Replacements in an antibody Fv against a Veillonellaceae amidase

The target is N-acetylmuramoyl-L-alanine amidase from Veillonellaceae, possibly a single domain of it.

Target sequence: MAIGSLAVLPSLVPTLVRAASNETIVSEPHIVPTNLKFTETLIPRKITNLIIVHHVGGTDRDVSAAEIHQWHLANGWAGIGYHFLIHKNGMIEQGRPLYAIGAHCYGYNQTSVGICSAGDFDISFPTKNQIDSASHLIAYLCQKYGLKPDSRTVLGHRDLNQTECPGQNYYSQLEALRKKTAYFL

Starting Fv, numbered sequentially along each chain: VH: QVQLQESGAELMKPGASVKLSCKTSGYIFKYKFMEWLKQRPGHGLEWVGEINPYNGNTKYNEKFKGRATFTADTSSNMAYMQLSSLTTEDSAIYYCARMARELDRAITYWGQGTSVTVSS VL: DIVMTQSPSSLSVSAGEKVTLSCKSSQSLAAKIGPYNFLAWYQQKPGQAPKLLIYGASYRYSGVPDRFTGSGSGTDFTLTISSVQAEDLAVYYCQNTRTEPPTFGAGTKLELK

The two are predicted to dock like this:
């Protein structure tokens, strides 16, 4: 048991990882854990090549992951289908565990991470804190999965399905979001 | 431990109606759609439709629309399919089944099937 | 509706042989982006309900033996059993999982000599 501080103390491990990861290290943003109970054994996602952004839509309220969980249960899913929920103040709640196939974008759940921001961005705008948190989270995920943040890897729900999600006021900022994400990398 | 137990075989005459039942256990019934499928011997499977027990919403394959009716009773964990105006073409094995929505429309649990025979 | 066509309709083989079953769809089952294909395979043993074998054209469902391999894309799909065993006597169905209604092939009956 005498190794506790060695490799990890270098919480400076970032230095070693930076050398191995070719320049930059994007720290994991703070993600508030949830204790959501899923009604099925979740299925591991084998490949991640897409990050898909969403809004809640239908309500501009700052809804919780637990509320979305109940809505998705009522619609036959195992629970919340997004992997992350970004509140209006920028707080990131854990949704569906990151290892699992999501339930947020028909036909693409098997290969994507879903990031939802609370609000209805057909009528309001994502807050600065939501955009800041989204860019940080996406940069972290791009580093984790070996992705470059561009129009082939970071998409809005409407790019892939017949929907207005993530709302025009968020969607119109998507290229700026990709550039902001790349700045972390 | 998911179990779907279907009702017993039915012998029917043309023009009659039949009501099939599916008793569920081992999961939270109201949170999963129930699928119904038809299998004629030597012919493949046909999707009849589905019900969401949470709110009672239904979808029917157009081929069966107007003749099939699904209901669900969340207090007893029972799903039902009624099929009216029976013909000999309705002679088949009928399954209740549970779709895995995370696997798109793949079906992960099946009842044992109910044989319906329609003859004059 | 997407028509699913399976061939052959039946097949007789000896235990230990490799078999390949064909499934073709009248429209592409490929995702617009990425490698995913919306196809499932089922095994139905005599007197039993179907069981899911493969989803996404190539992913084995939980508990499915390694001898079962799904492959193909677009409109052409195969199920391969690398070394047929006695318990593999069944009818095999493919299913379109992309569209509503979900549609099935007529099946391939696998028999042992």
């Amino acid at each position: 048991m005498a190794i506790g501080s060695l490799a990890v103390l270098p919480s400076l491990v970032p230095t070693l990882v930076r050398a191995a990861s070719n320049e930059t290290i994007v720290s994991e943003p703070h993600i508030v854990p949830t204790n959501l109970k899923f009604t099925e054994t979740l299925i591991p996602r084998k490949i991640t090549n897409l990050i898909i952004v969403h809004h809640v839509g239908g309500t501009d309220r700052d809804v919780s992951a637990a509320e979305i969980h109940q809505w998705h249960l009522a619609n036959g899913w195992a629970g919340i289908g997004y992997h992350f929920l970004i509140h209006k103040n920028g707080m990131i709640e854990q949704g569906r565990p990151l290892y699992a196939i999501g339930a947020h974008c028909y036909g693409y759940n098997q290969t994507s991470v879903g990031i939802c921001s609370a609000g209805d961005f057909d009528i309001s705008f994502p807050t600065k804190n939501q955009i800041d948190s989204a860019s940080h989270l996406i940069a972290y995920l791009c580093q984790k999965y070996g992705l470059k943040p561009d129009s082939r890897t970071v998409l809005g729900h409407r790019d892939l399905n017949q929907t207005e999600c993530p709302g025009q006021n968020y969607y119109s900022q998507l290229e700026a979001l990709r550039k902001k994400t790349a700045y972390f990398l | 431990q998911v179990q779907l137990q279907e009702s017993g075989a039915e012998l029917m005459k043309p023009g009659a109606s039949v009501k099939l039942s599916c008793k569920t256990s081992g999961y939270i019934f109201k949170y999963k759609f129930m699928e119904w499928l038809k299998q004629r011997p030597g012919h493949g499977l046909e999707w009849v439709g589905e019900i969401n027990p949470y709110n009672g919403n239904t979808k029917y394959n157009e081929k069966f629309k107007g003749r099939a009716t699904f209901t669900a009773d969340t207090s007893s964990n029972m799903a039902y399919m009624q099929l009216s105006s029976l013909t000999t073409e309705d002679s088949a094995i009928y399954y209740c089944a549970r779709m895995a929505r995370e696997l798109d429309r793949a079906i992960t649990y099946w009842g044992q099937g109910t044989s319906v025979t329609v003859s004059s | 509706d997407i028509v699913m066509t399976q061939s052959p309709s039946s097949l007789s083989v000896s235990a230990g042989e490799k078999v390949t079953l064909s499934c073709k769809s009248s429209q592409s089952l490929a995702a617009k982006i990425g490698p995913y294909n919306f196809l499932a395979w089922y095994q139905q043993k005599p007197g039993q309900a179907p069981k899911l074998l493969i989803y996404g054209a190539s992913y084995r469902y939980s508990g499915v033996p390694d001898r079962f391999t799904g492959s193909g894309s677009g409109t052409d799909f195969t199920l391969t059993i690398s070394s047929v065993q006695a318990e593999d006597l069944a009818v095999y169905y493919c299913q379109n999982t992309r569209t509503e209604p979900p549609t099935f092939g007529a099946g391939t009956k696998l028999e042992l000599k």

Every structure and outcome here is computed, and none has been measured at the bench.

With VH p.Arg98Lys/p.Asp104Glu, predicted binding is stronger. VH Lys98 preserves the salt bridge to the target's Glu40. The longer VH Glu104 stays against target Tyr106 and exchanges a hydrogen bond to Gln110 for bonds to Asn109 and the Gly107 backbone. VH Glu102 loses some contacts but also escapes the like charge of target Glu40, which may help. This variant becomes the template.

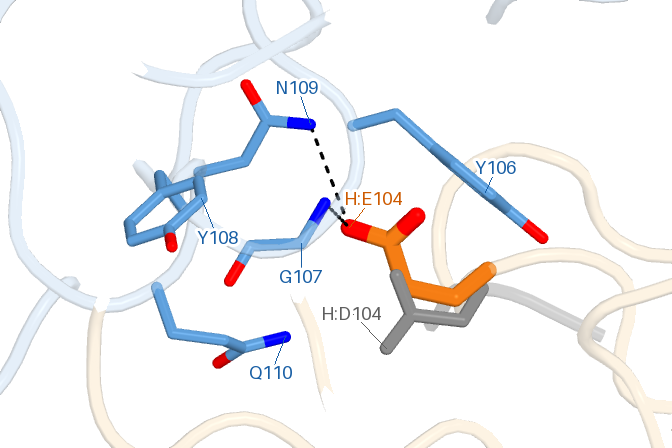
VH p.Asp104Glu beside target residues Tyr106 to Gln110, with the old side chain gray, the new one orange and the target blue. Dashes in these pictures mark polar contacts in a single prediction; the discussion ignores those that don't recur across predictions.

VH p.Arg101Lys/p.Glu102Asp with VL p.Tyr36Phe increases predicted affinity. VH Lys101 keeps arginine's hydrogen bond to the backbone of target Asn75 and adds one to its side chain. VH Asp102, though shorter, still reaches target Arg96 and the Ala78 backbone, while VL Phe36 touches target Gln110 as well as Gly107. Their separate contributions are unknown, and all three are carried forward.

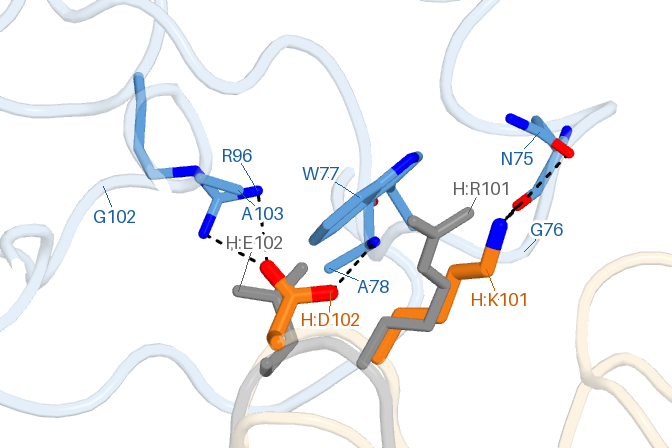
VH p.Arg101Lys/p.Glu102Asp with target Asn75 to Ala78 and Arg96.

The predicted effect of VH p.Tyr31Thr/p.Asp102Trp is strongly negative. The complex cannot be modelled reliably, so only the old contacts offer clues. VH Tyr31 rests against target Thr39 and Leu73, and VH Asp102 pairs with target Arg96. A bulky, neutral indole cannot form that salt bridge, though losing the tyrosine may also matter.

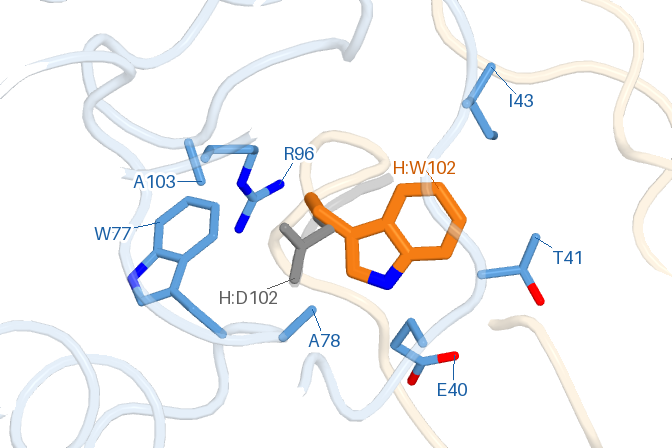
VH p.Asp102Trp near target Trp77, Ala78 and Arg96.

VH p.Phe33Met with VL p.Thr97Asn leaves predicted binding essentially unchanged. Where the VH Phe33 ring covers target Asn75 and Gly76, methionine only grazes Asn75. VL residue 97 bonds to target Tyr106 through its own backbone, which probably explains why asparagine serves too. The template stays.

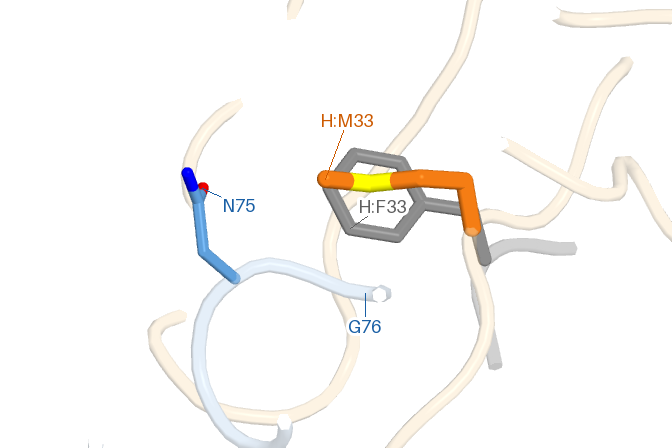
VH p.Phe33Met beside target Asn75 and Gly76.

Predicted affinity decreases sharply with VH p.Lys98Asn and VL p.Phe36Gly. Short, neutral VH Asn98 gives up the salt bridge to target Glu40, and VL Gly36 has no ring to lay against target Gly107 and Gln110. VH Lys32 and VH Glu104 lose hydrogen bonds too, suggesting that the interface loosens beyond the replaced positions.

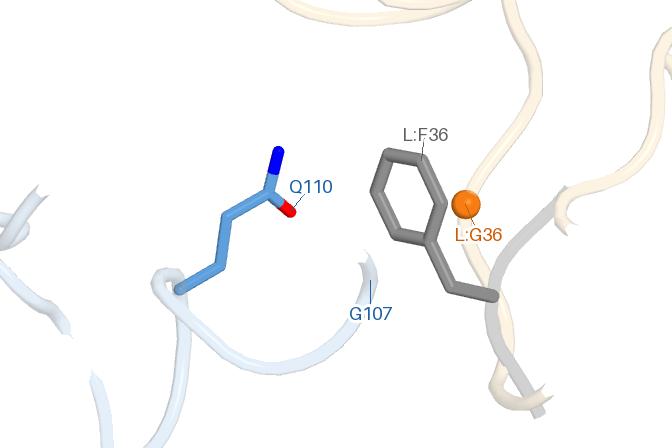
VL p.Phe36Gly next to target Gly107 and Gln110.

For VH p.Lys32Tyr with VL p.Lys32His, predicted binding is much weaker. VH Tyr32 hydrogen-bonds to target Thr39 and Glu40 but lacks lysine's salt bridge to the latter. VL His32 brushes target Tyr108 and Leu160, where lysine has no consistent contact. The lost charge pair is a plausible cause, although it is not tested alone.

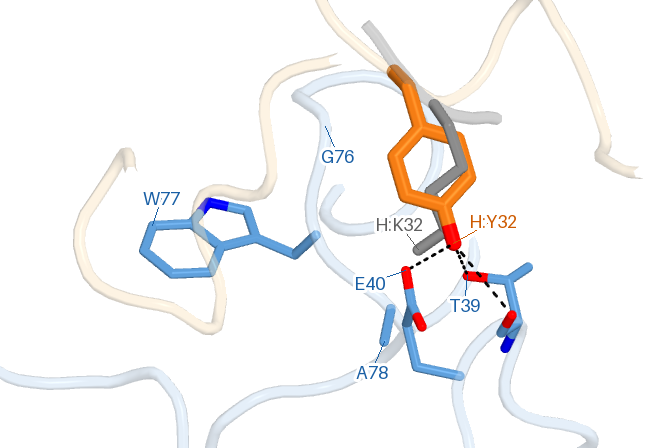
VH p.Lys32Tyr with target Thr39, Glu40 and Gly76 to Ala78.

VH p.Tyr31Ala with VL p.Pro35Gly has a negative predicted effect. VH Ala31 still touches target Thr39 but falls short of the helical Leu73, a hydrophobic contact that VH Tyr54 picks up. VH Glu104 also leaves target Tyr106. Neither residue at VL 35 engages the target consistently, though glycine could make the loop more flexible.

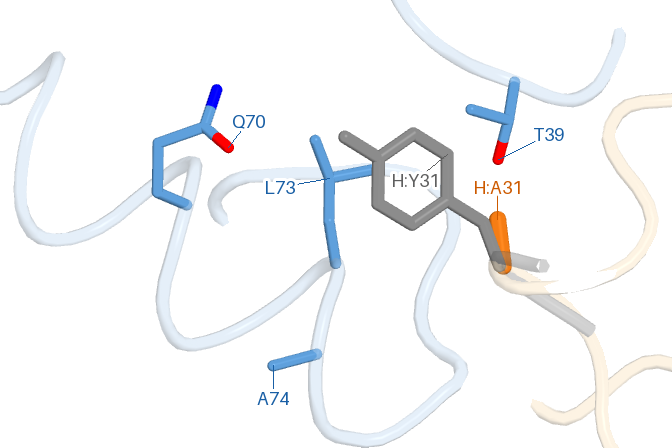
VH p.Tyr31Ala near target Thr39, Leu73 and Ala74.

With VL p.Ala31Val/p.Ile33Val, predicted affinity increases. The branched VL Val31 settles against target Gly107 and Tyr108, where the template's alanine makes no lasting contact. VL Val33 gives up target Leu160 but retains its backbone hydrogen bond to Tyr108. The pair may simply fit this target loop better, and both valines enter the template.

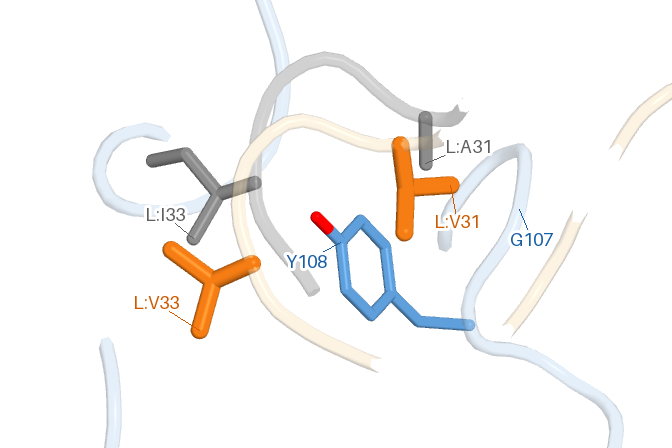
VL p.Ala31Val/p.Ile33Val at target Gly107 and Tyr108, with the old binder laid onto the new pose.

VH p.Lys32Asn/p.Lys101Tyr/p.Glu104Ser makes predicted binding far weaker. No dependable model emerges. In the template, VH Lys32 pairs with target Glu40, VH Lys101 hydrogen-bonds to Asn75, and VH Glu104 to Asn109. Three long, charged side chains go at once, so the loss cannot be assigned to any one.

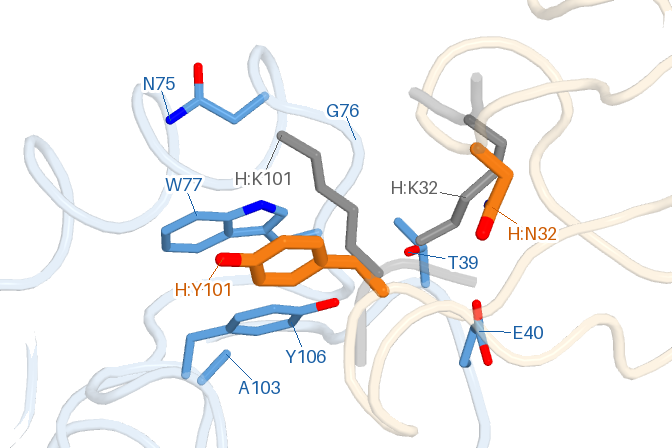
VH p.Lys32Asn/p.Lys101Tyr near target Thr39, Glu40 and Asn75 to Trp77.

The predicted effect is negative for VH p.Ile28Glu with VL p.Phe38Lys. VH residue 28 only skims target Thr39 in either form. VL Lys38 keeps the phenylalanine's contact with target Tyr106 but loses Gly107, while VH Glu104 lets go of Tyr106 and Asn109, and VL Val31 of Tyr108. A flat ring may support this patch better than a flexible, charged chain.

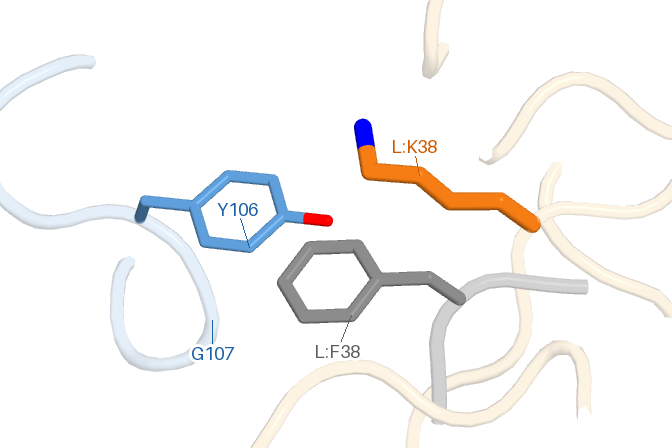
VL p.Phe38Lys beside target Tyr106 and Gly107.

VH p.Tyr54Ala with VL p.Tyr55Lys brings a large decrease in predicted affinity. VH Ala54 still touches target Ala74, and the framework residue VL Tyr55 has only glancing contacts with target Ile43 and Gln110 for lysine to lose. These small differences do not explain a drop of this size.

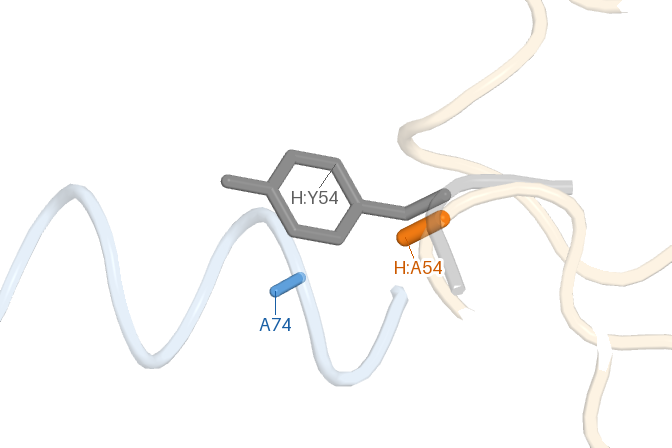
VH p.Tyr54Ala next to target Ala74.

Predicted binding is weaker with VH p.Lys101Arg and VL p.Val31Ala/p.Ile33 restored from valine (p.Val33Ile), all three being starting residues. VH Arg101 bonds to the backbone of target Asn75 but not its side chain. VL Ala31 keeps target Tyr108 and loses Gly107, while VL Ile33 gains contact with Tyr108 and Leu160. This agrees with the earlier gains without separating the three effects.

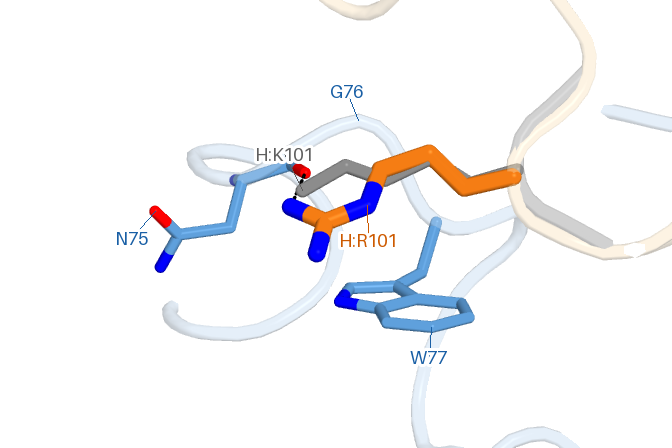
VH p.Lys101Arg with target Asn75, Gly76 and Trp77.

VH p.Glu104Asn with VL p.Phe36Leu decreases predicted affinity. VH Asn104 leaves target Tyr106 and Asn109 and bonds to Gln110, the partner of the equally short starting aspartate. VL Leu36 keeps the ring's contacts with target Gly107 and Gln110. Reach at VH 104 therefore seems the likelier issue.

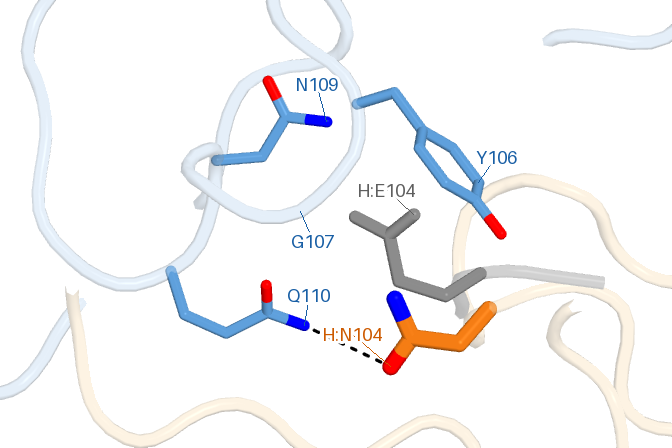
VH p.Glu104Asn among target Tyr106, Gly107, Asn109 and Gln110.

For VH p.Tyr31Trp/p.Asp102Leu with VL p.Phe36Thr, the predicted effect is strongly negative. The Fv's placement is too uncertain to read new contacts. Leucine cannot reproduce the bonds from VH Asp102 to target Arg96 and Ala78. The rings that meet target Leu73, Gly107 and Gln110 are replaced as well, so the cause remains open.

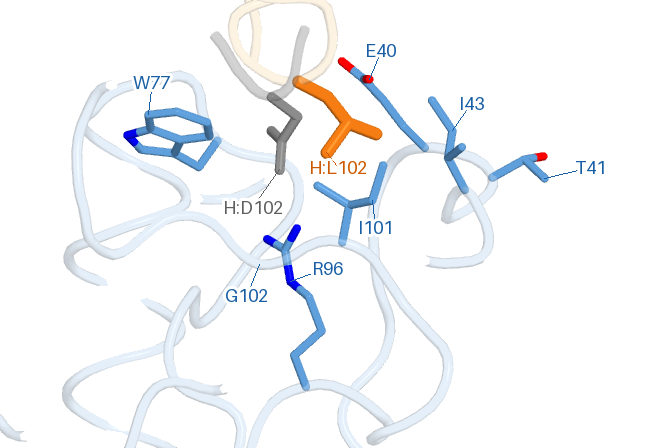
VH p.Asp102Leu near target Ile43, Trp77 and Arg96.

VH p.Tyr31Phe/p.Asn52Leu with VL p.Tyr59Arg greatly weakens predicted binding. Here too the model is unreliable. Phenylalanine could in principle cover target Leu73, but leucine lacks the amide with which VH Asn52 bonds to the backbone of target Ala74. Arginine also puts a charge where VL Tyr59 lies against target Gln110. Any of the three could contribute.

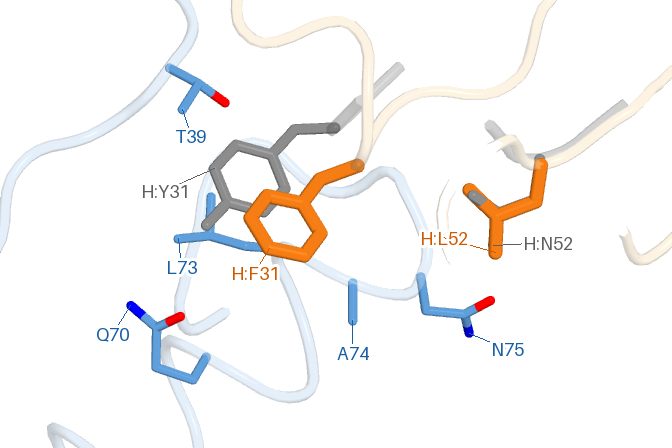
VH p.Tyr31Phe/p.Asn52Leu near target Leu73, Ala74 and Asn75, with the variant laid onto the template's pose.

The best design overall carries VH p.Arg98Lys/p.Arg101Lys/p.Glu102Asp/p.Asp104Glu and VL p.Ala31Val/p.Ile33Val/p.Tyr36Phe. Its interface is modelled with confidence, and its predicted binding is much stronger than that of the starting Fv.

Final sequence: VH: QVQLQESGAELMKPGASVKLSCKTSGYIFKYKFMEWLKQRPGHGLEWVGEINPYNGNTKYNEKFKGRATFTADTSSNMAYMQLSSLTTEDSAIYYCAKMAKDLERAITYWGQGTSVTVSS VL: DIVMTQSPSSLSVSAGEKVTLSCKSSQSLAVKVGPFNFLAWYQQKPGQAPKLLIYGASYRYSGVPDRFTGSGSGTDFTLTISSVQAEDLAVYYCQNTRTEPPTFGAGTKLELK

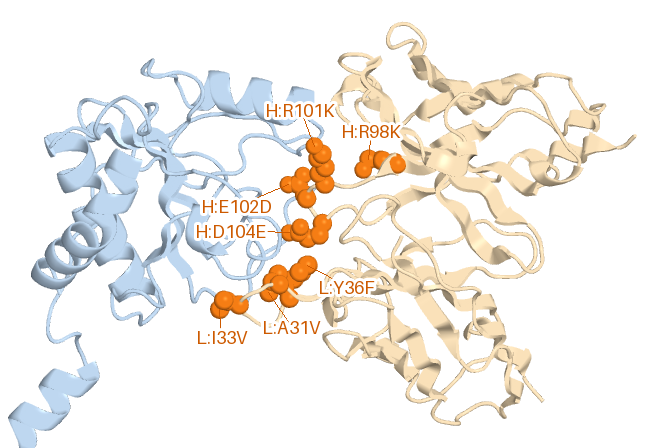
The whole final complex, with the target pale blue, the binder pale orange and side chains that differ from the start as orange spheres.

Since replacements always come in groups, the preference at each position is an inference. The predictions favor matched charges: lysines at VH 32 and VH 98 for target Glu40, and aspartate at VH 102 for target Arg96. They also favor polar side chains with suitable reach, namely VH Lys101 for target Asn75, VH Glu104 for Asn109 and VH Asn52 for the Ala74 backbone.

Along the target's loop from Tyr106 to Gln110, the models prefer valines at VL 31 and VL 33 and phenylalanines at VL 36 and VL 38, supported by backbone hydrogen bonds from VL residues 32, 33 and 97. Tyrosines at VH 31 and VH 54 cover the target's helical Leu73 and Ala74, while VH 33 and VL 97 appear to allow some variation. The gains in predicted affinity all come from conservative replacements. What the predictions disfavor is neutralizing a salt bridge, shortening VH 104, or trading the rings in and around the interface for small or charged side chains.